# Mutating a nanobody against a YtzH-like protein

The target was a small YtzH-like protein from Bacillaceae, and the binder was a 118-residue nanobody.

Target sequence: MPLTTKDQMNVLYDLLTEHAEECCGSVSEYQQIQRLARSLLSKKAINNDDFLQVLPQIYDYGRDGEVSNNDSNYVTSNQDQLNEWINSIQNSNY

Starting nanobody: QVQLVETGGGLVQAGGSLRLSCATSGFIVIKFYMGWYRQAPGKERELVASIARGGRTTYADSVKGRFTISRDNAKNTISLEMNSLKPDDTAVYYCNIDILAELSGDNWGQGTQVTVSS

In silico complex, binder last:
């Protein structure tokens, strides 16, 4: 039973929100963000053009985060972007 | 609807130089990992150079030291400066967002032909 697009969006929202609220991330969380963003992009089920433009950015956030040595400065330096992406997920039609 | 338009290709003699440009519509290139790719006849498309959101670059071994990828935020473009060109560099060159290049077979522009004569 594969996760629905809606389920994947909800998990992604929760992960990004945790990063924005606690300013910390782990390698496994960055890897999960990458997997979710890749899956959502491959499904092409999302009709919101703004959200489709942010998914590649979210993927790259996970990629760079994975190699950042889990530095809290990495998450903090992305705070404005995290909030922007979280808002985009909330405004999408999933 | 991401559109990618590659320009700057042409016919050049071995040892010459070309500068390719990638114009985009509908997004801001500084926010993305971007790459230049090429496809020679009968070969698979290959990554040539990439530039990360933070500006870190990577290059295929076959072009290292000869090609330079760069980003112009004011023009919202990505460029590939190609020096010391060899006949083996002959290909159609494409730009793309890195993750989209990995996932989509139909998210490509027309490309720009580079032909290097001996």

The site lay on the target's helices, where L41, P56 and Y59 offered a hydrophobic patch amid charged and polar residues such as R38, Q57, D60, R63, D64 and E84. Numbering is sequential along each chain rather than by an antibody scheme.

All structures and outcomes here were computed, and none was confirmed by experiment. Each trial was made on, and compared with, the best design so far, which I call the template.

## Trial 1: F32→Y + D98→E

With F32→Y + D98→E in place, the target was predicted to be engaged better than by the starting design. In CDR1, F32 had rested against target Q53, P56 and Q57. Tyrosine still covered P56 and Q57, and added hydrogen bonds to Q57 and the Q53 backbone. In CDR3, the longer E98 kept the salt bridge to target R63. Either mutation could have supplied the gain, and both entered the template.

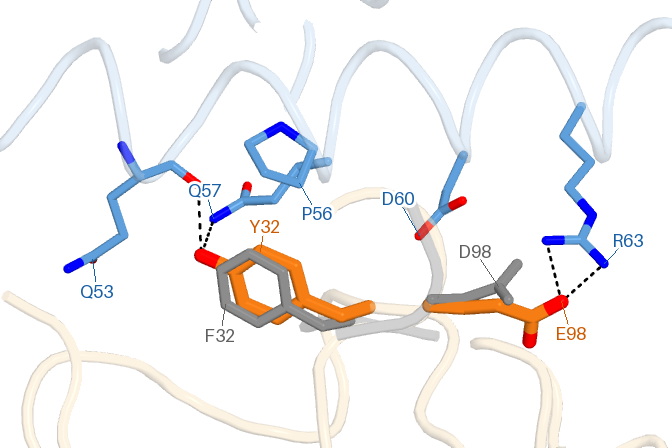
F32→Y + D98→E near target Q53, P56, Q57 and R63, with old side chains gray, new ones orange and target residues blue. Throughout, dashed lines are the polar contacts of just the one model drawn; the discussion ignores those that don't recur across predictions.

## Trial 2: Y32→N + S104→Q

Once Y32→N + S104→Q was in the sequence, predicted affinity was far lower. Asparagine only grazed target P56, Q57 and D60, losing the ring's packing and hydrogen bonds. CDR3 position 104 had no stable contact before or after, so the small, polar N32 was the likelier cause.

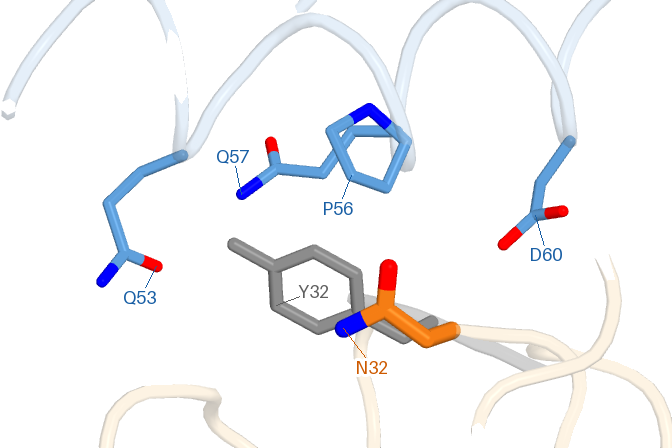
Y32→N beside target Q53, P56, Q57 and D60.

## Trial 3: Y32→D + D106→L

Compared with the template, the binder carrying Y32→D + D106→L showed a large loss of predicted affinity. It adopted a different pose, with D32 just brushing target S26 and S28. CDR3 position 106 made no lasting contact in either form. A carboxylate probably suited the original spot poorly, between nonpolar P56 and acidic D60 on the target.

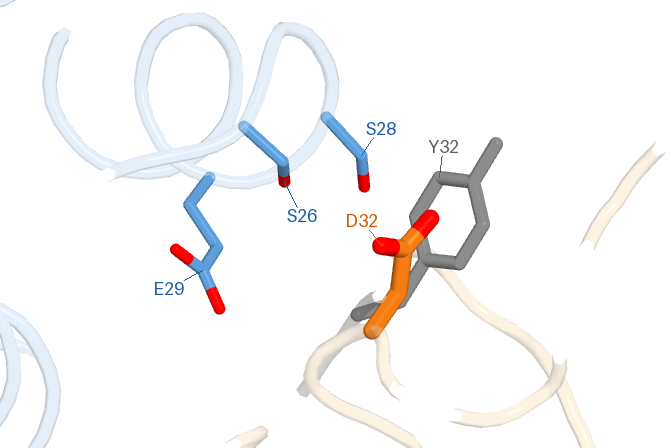
Y32→D near target S26, S28 and E29, with the old binder laid onto the new pose.

## Trial 4: K31→N + Y33→W

K31→N + Y33→W, both in CDR1, likely made the nanobody a much looser binder, according to the prediction. N31 still touched target Q57, but traded the salt bridge with E84 for a hydrogen bond to Q81. W33 reproduced tyrosine's contacts with target D60, R63 and D64, though the pose shifted. The lost charge, the larger ring or both may have been responsible.

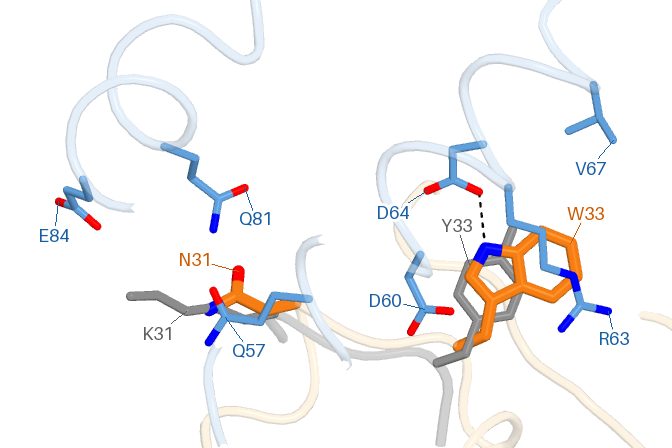
K31→N + Y33→W with target Q57, D60, R63, D64, Q81 and E84.

## Trial 5: K31→Y + R53→H

Placed in the template, K31→Y + R53→H seemed strongly unfavorable to modelled binding. No reliable pose emerged. K31 had paired with target E84, while R53 in CDR2 had paired with D64, leaned on D60 and hydrogen bonded to Y74 and N78. Removing these positive charges from an acidic surface plausibly explained the loss.

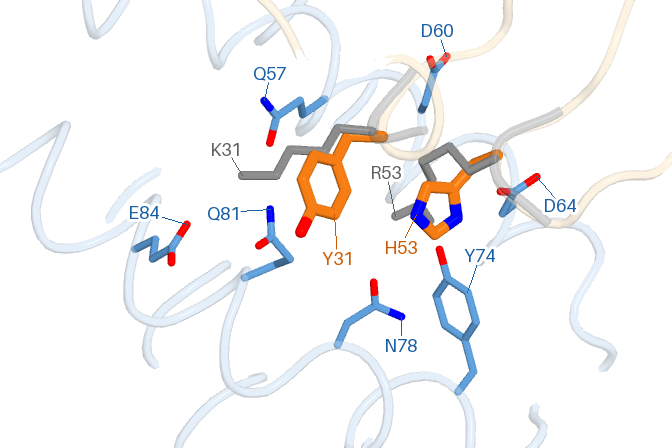
K31→Y + R53→H with target Q57, D64, Y74, N78 and E84.

## Trial 6: Y32→R + D106→Q

With Y32→R + D106→Q in place, predicted engagement was far worse than the template's. The binder's placement became uncertain. Since D106 had not been holding the target, I suspect R32, whose charged, flexible side chain would replace a ring lying on target P56 and Q57.

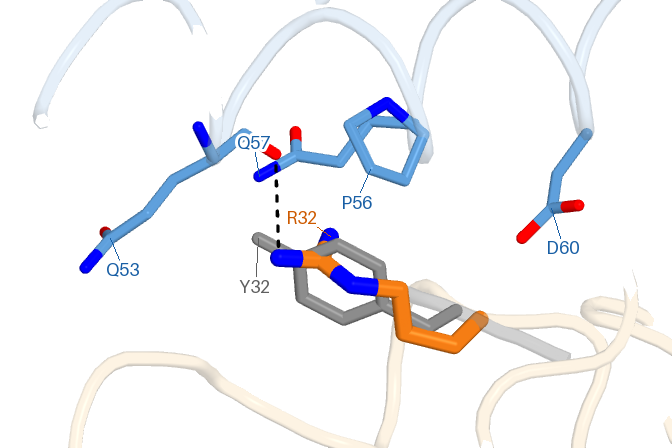
Y32→R near target Q53, P56, Q57 and D60.

## Trial 7: S104→L + G105→P

Once S104→L + G105→P was in the sequence, computed affinity was higher. Neither CDR3 position touched the target consistently before or after, so contacts did not explain the gain. Replacing glycine with proline may have stiffened the loop in a useful shape, but that is a guess. Both mutations were carried forward.

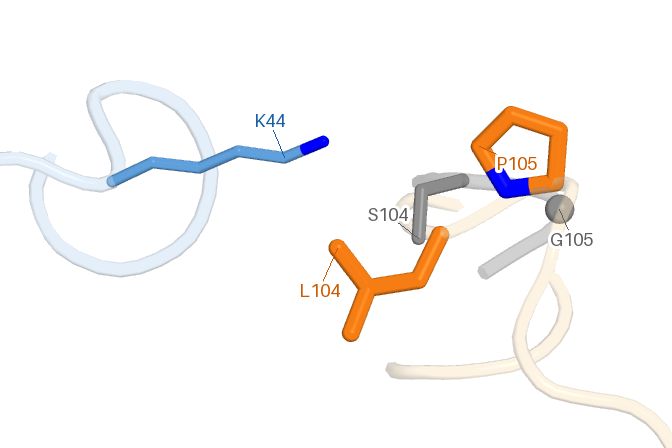
S104→L + G105→P with target K44.

## Trial 8: F27→L + L103→A

Relative to the template, the binder carrying F27→L + L103→A lost a great deal of predicted affinity. F27 in CDR1 had lain against target Q53, and L103 in CDR3 against R38 and L41. Neither smaller replacement held on to the target, suggesting that hydrophobic bulk mattered at one or both positions.

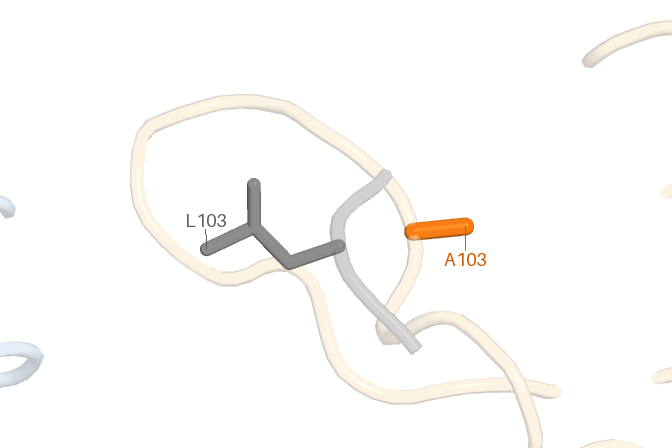
L103→A with the old binder laid onto the new pose and no target residue close enough to draw.

## Trial 9: Y33→E + I99→M

Y33→E + I99→M was predicted to make a far looser binder. The complex could not be modelled with confidence. Glutamate would put a negative charge where tyrosine had met target D60 and D64, a likely source of repulsion. Methionine also replaced the branched CDR3 side chain that had sat on target L41, P56 and Y59.

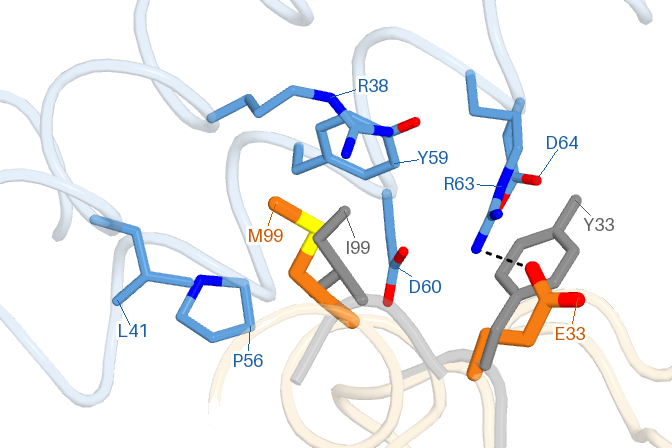
Y33→E + I99→M with target L41, P56, Y59, D60, R63 and D64.

## Trial 10: Y32→P + I99→L

In the template, Y32→P + I99→L appeared very unfavorable to predicted binding. Again there was no trustworthy pose. Proline removed the ring that had covered target P56 and Q57, and could have distorted CDR1. The milder swap to L99 could not be judged separately.

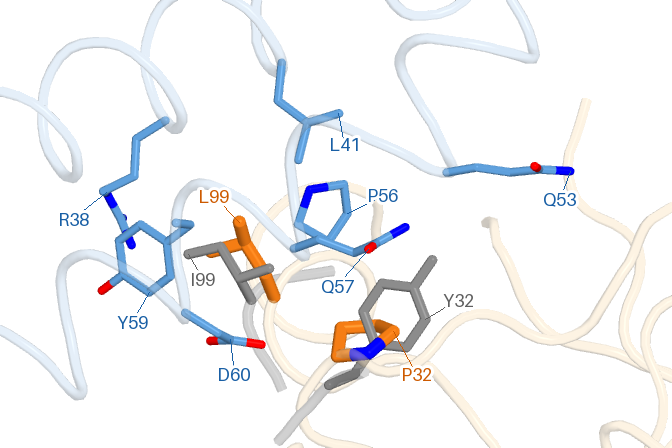
Y32→P + I99→L with target L41, Q53, P56, Q57 and Y59.

## Trial 11: R53→V + I99→V

With R53→V + I99→V in place, the modelled binder engaged the target less well than the template. V99 still reached target L41, P56 and Y59. V53, however, gave up all of arginine's contacts, including the D64 salt bridge and the hydrogen bonds to Y74 and N78. That looked like the main cost.

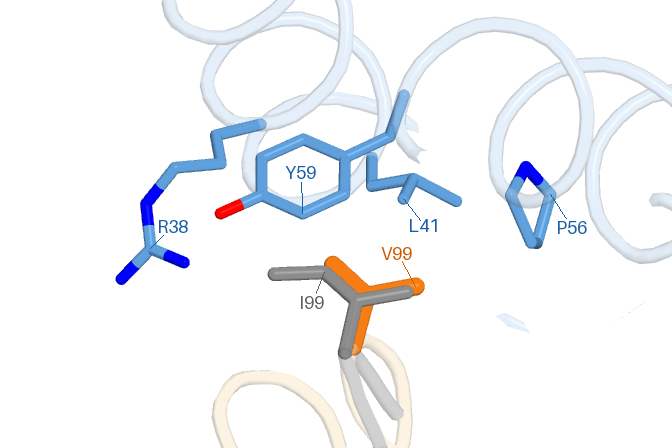
I99→V against target R38, L41, P56 and Y59.

## Trial 12: Y32→F + L103→F

Once Y32→F + L103→F was in the sequence, expected affinity was much lower. F32 stayed on target P56 and Q57 without tyrosine's hydrogen bonds. F103 kept target R38 and L41 and added S42. The contacts hardly explained so large a drop, though the rigid ring at 103 may have fitted poorly.

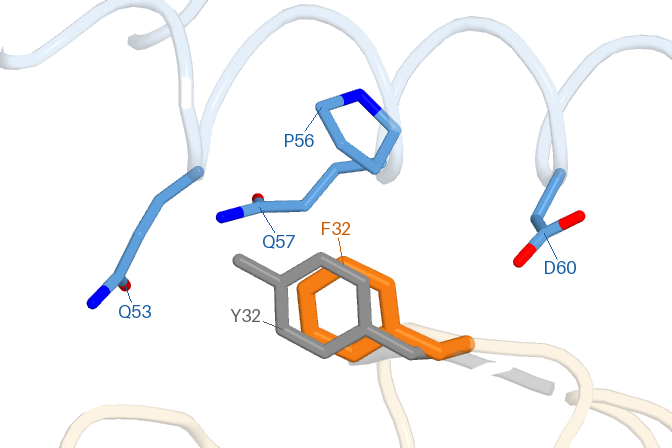
Y32→F beside target Q53, P56, Q57 and D60.

## Trial 13: Y32→F + Y33→R

Against the template, the binder carrying Y32→F + Y33→R showed a loss of predicted affinity. F32 behaved as before. R33 kept the backbone hydrogen bond to target D60, but lost tyrosine's packing on D60 and D64 and its hydrogen bond to D64. It also lay against target R63, where like charges probably repelled.

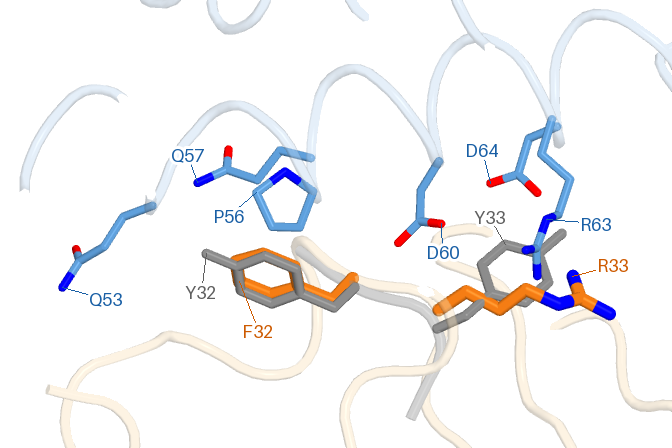
Y32→F + Y33→R with target P56, Q57, D60, R63 and D64.

## Trial 14: G26→P + Y33→F

G26→P + Y33→F likely made a looser binder, going by the prediction. CDR1 position 26 only skimmed target Q53 either way. F33 preserved tyrosine's contacts except the hydrogen bond to target D64. This hinted that the hydroxyl was useful, although proline could also have strained the loop.

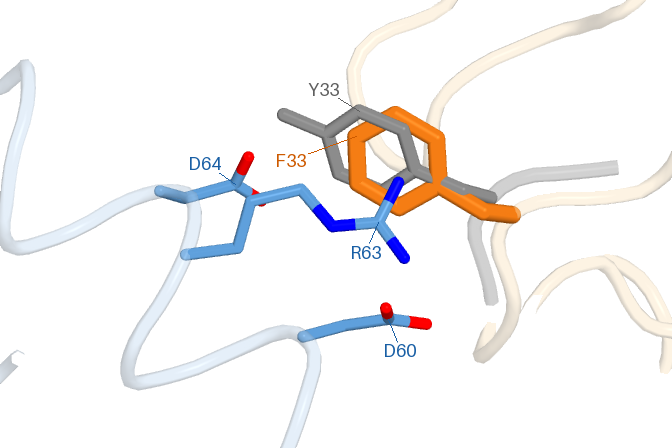
Y33→F against target D60, R63 and D64.

## Trial 15: Y32→R + Y33→F

Y32→R + Y33→F seemed highly unfavorable to computed binding. The model could not settle on a pose. F33 had allowed one in trial 14, whereas R32 had also accompanied an uncertain complex in trial 6. That pointed to arginine as a poor partner for the surface around target P56.

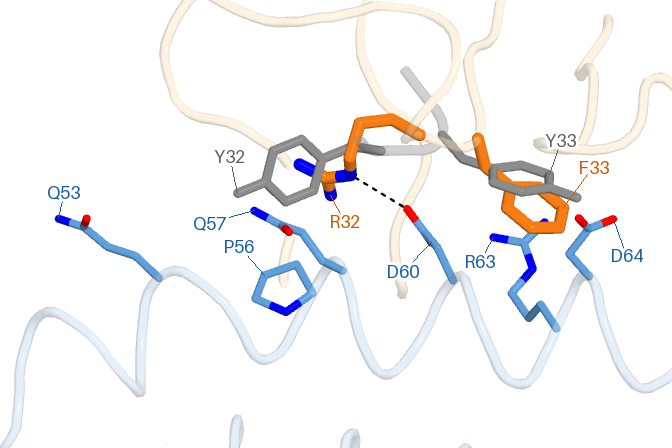
Y32→R + Y33→F with target P56, Q57, D60, R63 and D64.

## Trial 16: K31→R + Y32→L

With K31→R + Y32→L in place, the target was predicted to be engaged better than by the template. R31 kept the salt bridge to target E84 and the contact with Q57, adding a hydrogen bond to Q57 and packing against Q81. L32 covered P56 and Q57 without tyrosine's hydrogen bonds, so those were apparently dispensable in this combination. The credit could not be divided, and both mutations joined the template.

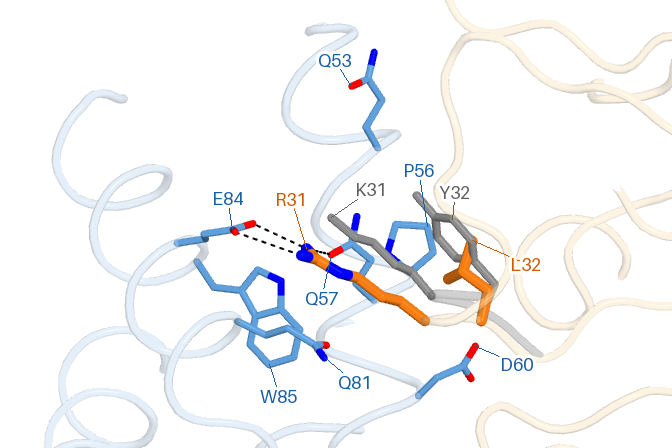
K31→R + Y32→L with target P56, Q57, Q81 and E84.

## Trial 17: Y33→R + I99→D

Once Y33→R + I99→D was in the sequence, predicted affinity was far lower. R33 formed a salt bridge with target D64 but again sat near R63. D99 paired with R63 and still touched Y59, yet left L41 and P56. Binder L100 and L103 gained contacts with target Y59 and K44 respectively, while binder F27 lost Q53. The new salt bridges apparently could not repay the lost hydrophobic packing.

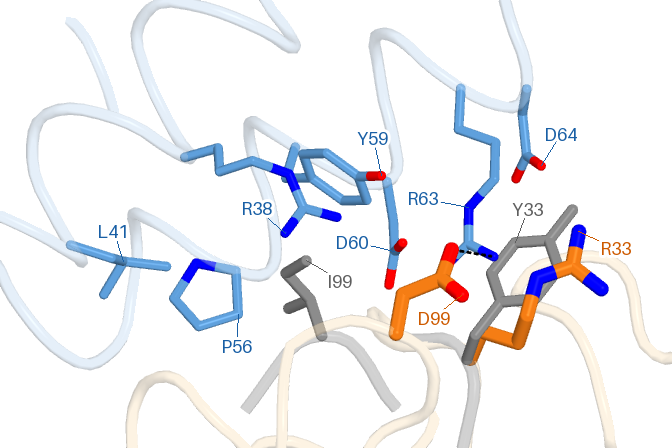
Y33→R + I99→D with target L41, P56, Y59, R63 and D64.

## Trial 18: L100→I + L103→S

Compared with the template, the binder carrying L100→I + L103→S showed a steep loss of modelled affinity. No dependable pose was found. In CDR3, L100 had covered target L41 and P56, and L103 had covered R38 and L41. Small, polar serine probably left that surface bare, though isoleucine's different branching may have contributed.

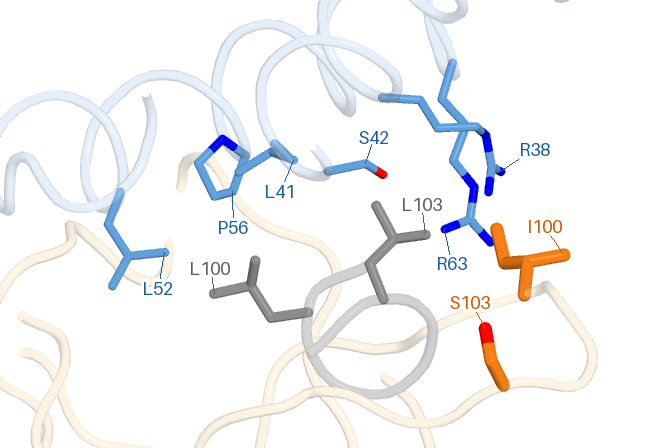
L100→I + L103→S near target R38, L41 and P56, with the variant laid onto the earlier design's pose.

## Trial 19: R31→Q + I99→W

R31→Q + I99→W was expected to make a much looser binder. Its position on the target was left unresolved. Glutamine removed the charge facing target E84, and tryptophan may have been too large for isoleucine's place against L41, P56 and Y59.

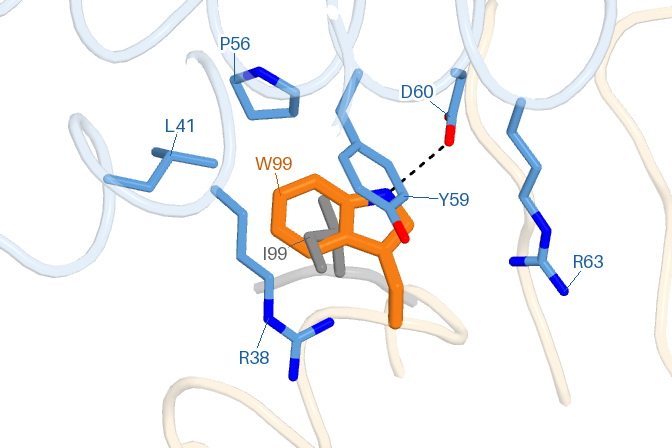
I99→W with target R38, L41, P56 and Y59.

## The resulting design

The best design came from trial 16 and differed from the start by K31→R + F32→L + D98→E + S104→L + G105→P. It had a confidently modelled interface and was predicted to bind far better than the starting nanobody.

Final nanobody: QVQLVETGGGLVQAGGSLRLSCATSGFIVIRLYMGWYRQAPGKERELVASIARGGRTTYADSVKGRFTISRDNAKNTISLEMNSLKPDDTAVYYCNIEILAELLPDNWGQGTQVTVSS

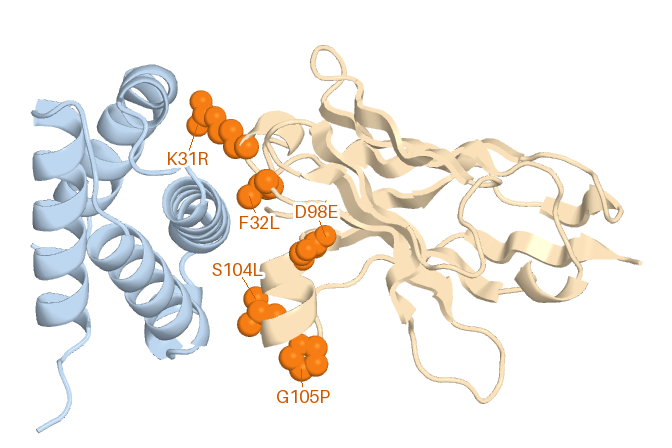
The whole final complex, with the target pale blue, the binder pale orange and side chains that differ from the start as orange spheres.

## What this target wants from a binder

Mutations always came in pairs, so preferences at single positions are inferences. The predictions favored hydrophobic cover over target L41, P56 and Y59, supplied by binder I99, L100 and L103, with leucine or tyrosine at 32 against P56 and Q57. Binder F27 added packing on target Q53.

Around that core, they favored matched charges: binder R31 with target E84, R53 with D64, E98 with R63, and the unvaried E102 with R38. Tyrosine suited binder position 33, lying across target D60, R63 and D64 and hydrogen bonding to D64. The binder's L104 and P105 helped as a pair without steady contact.

The predictions argued against asparagine, proline or a charge at binder position 32, a charge at 33, losing the positive charge at 31 or 53, aspartate or tryptophan at 99, and replacing L103 with a small residue or phenylalanine.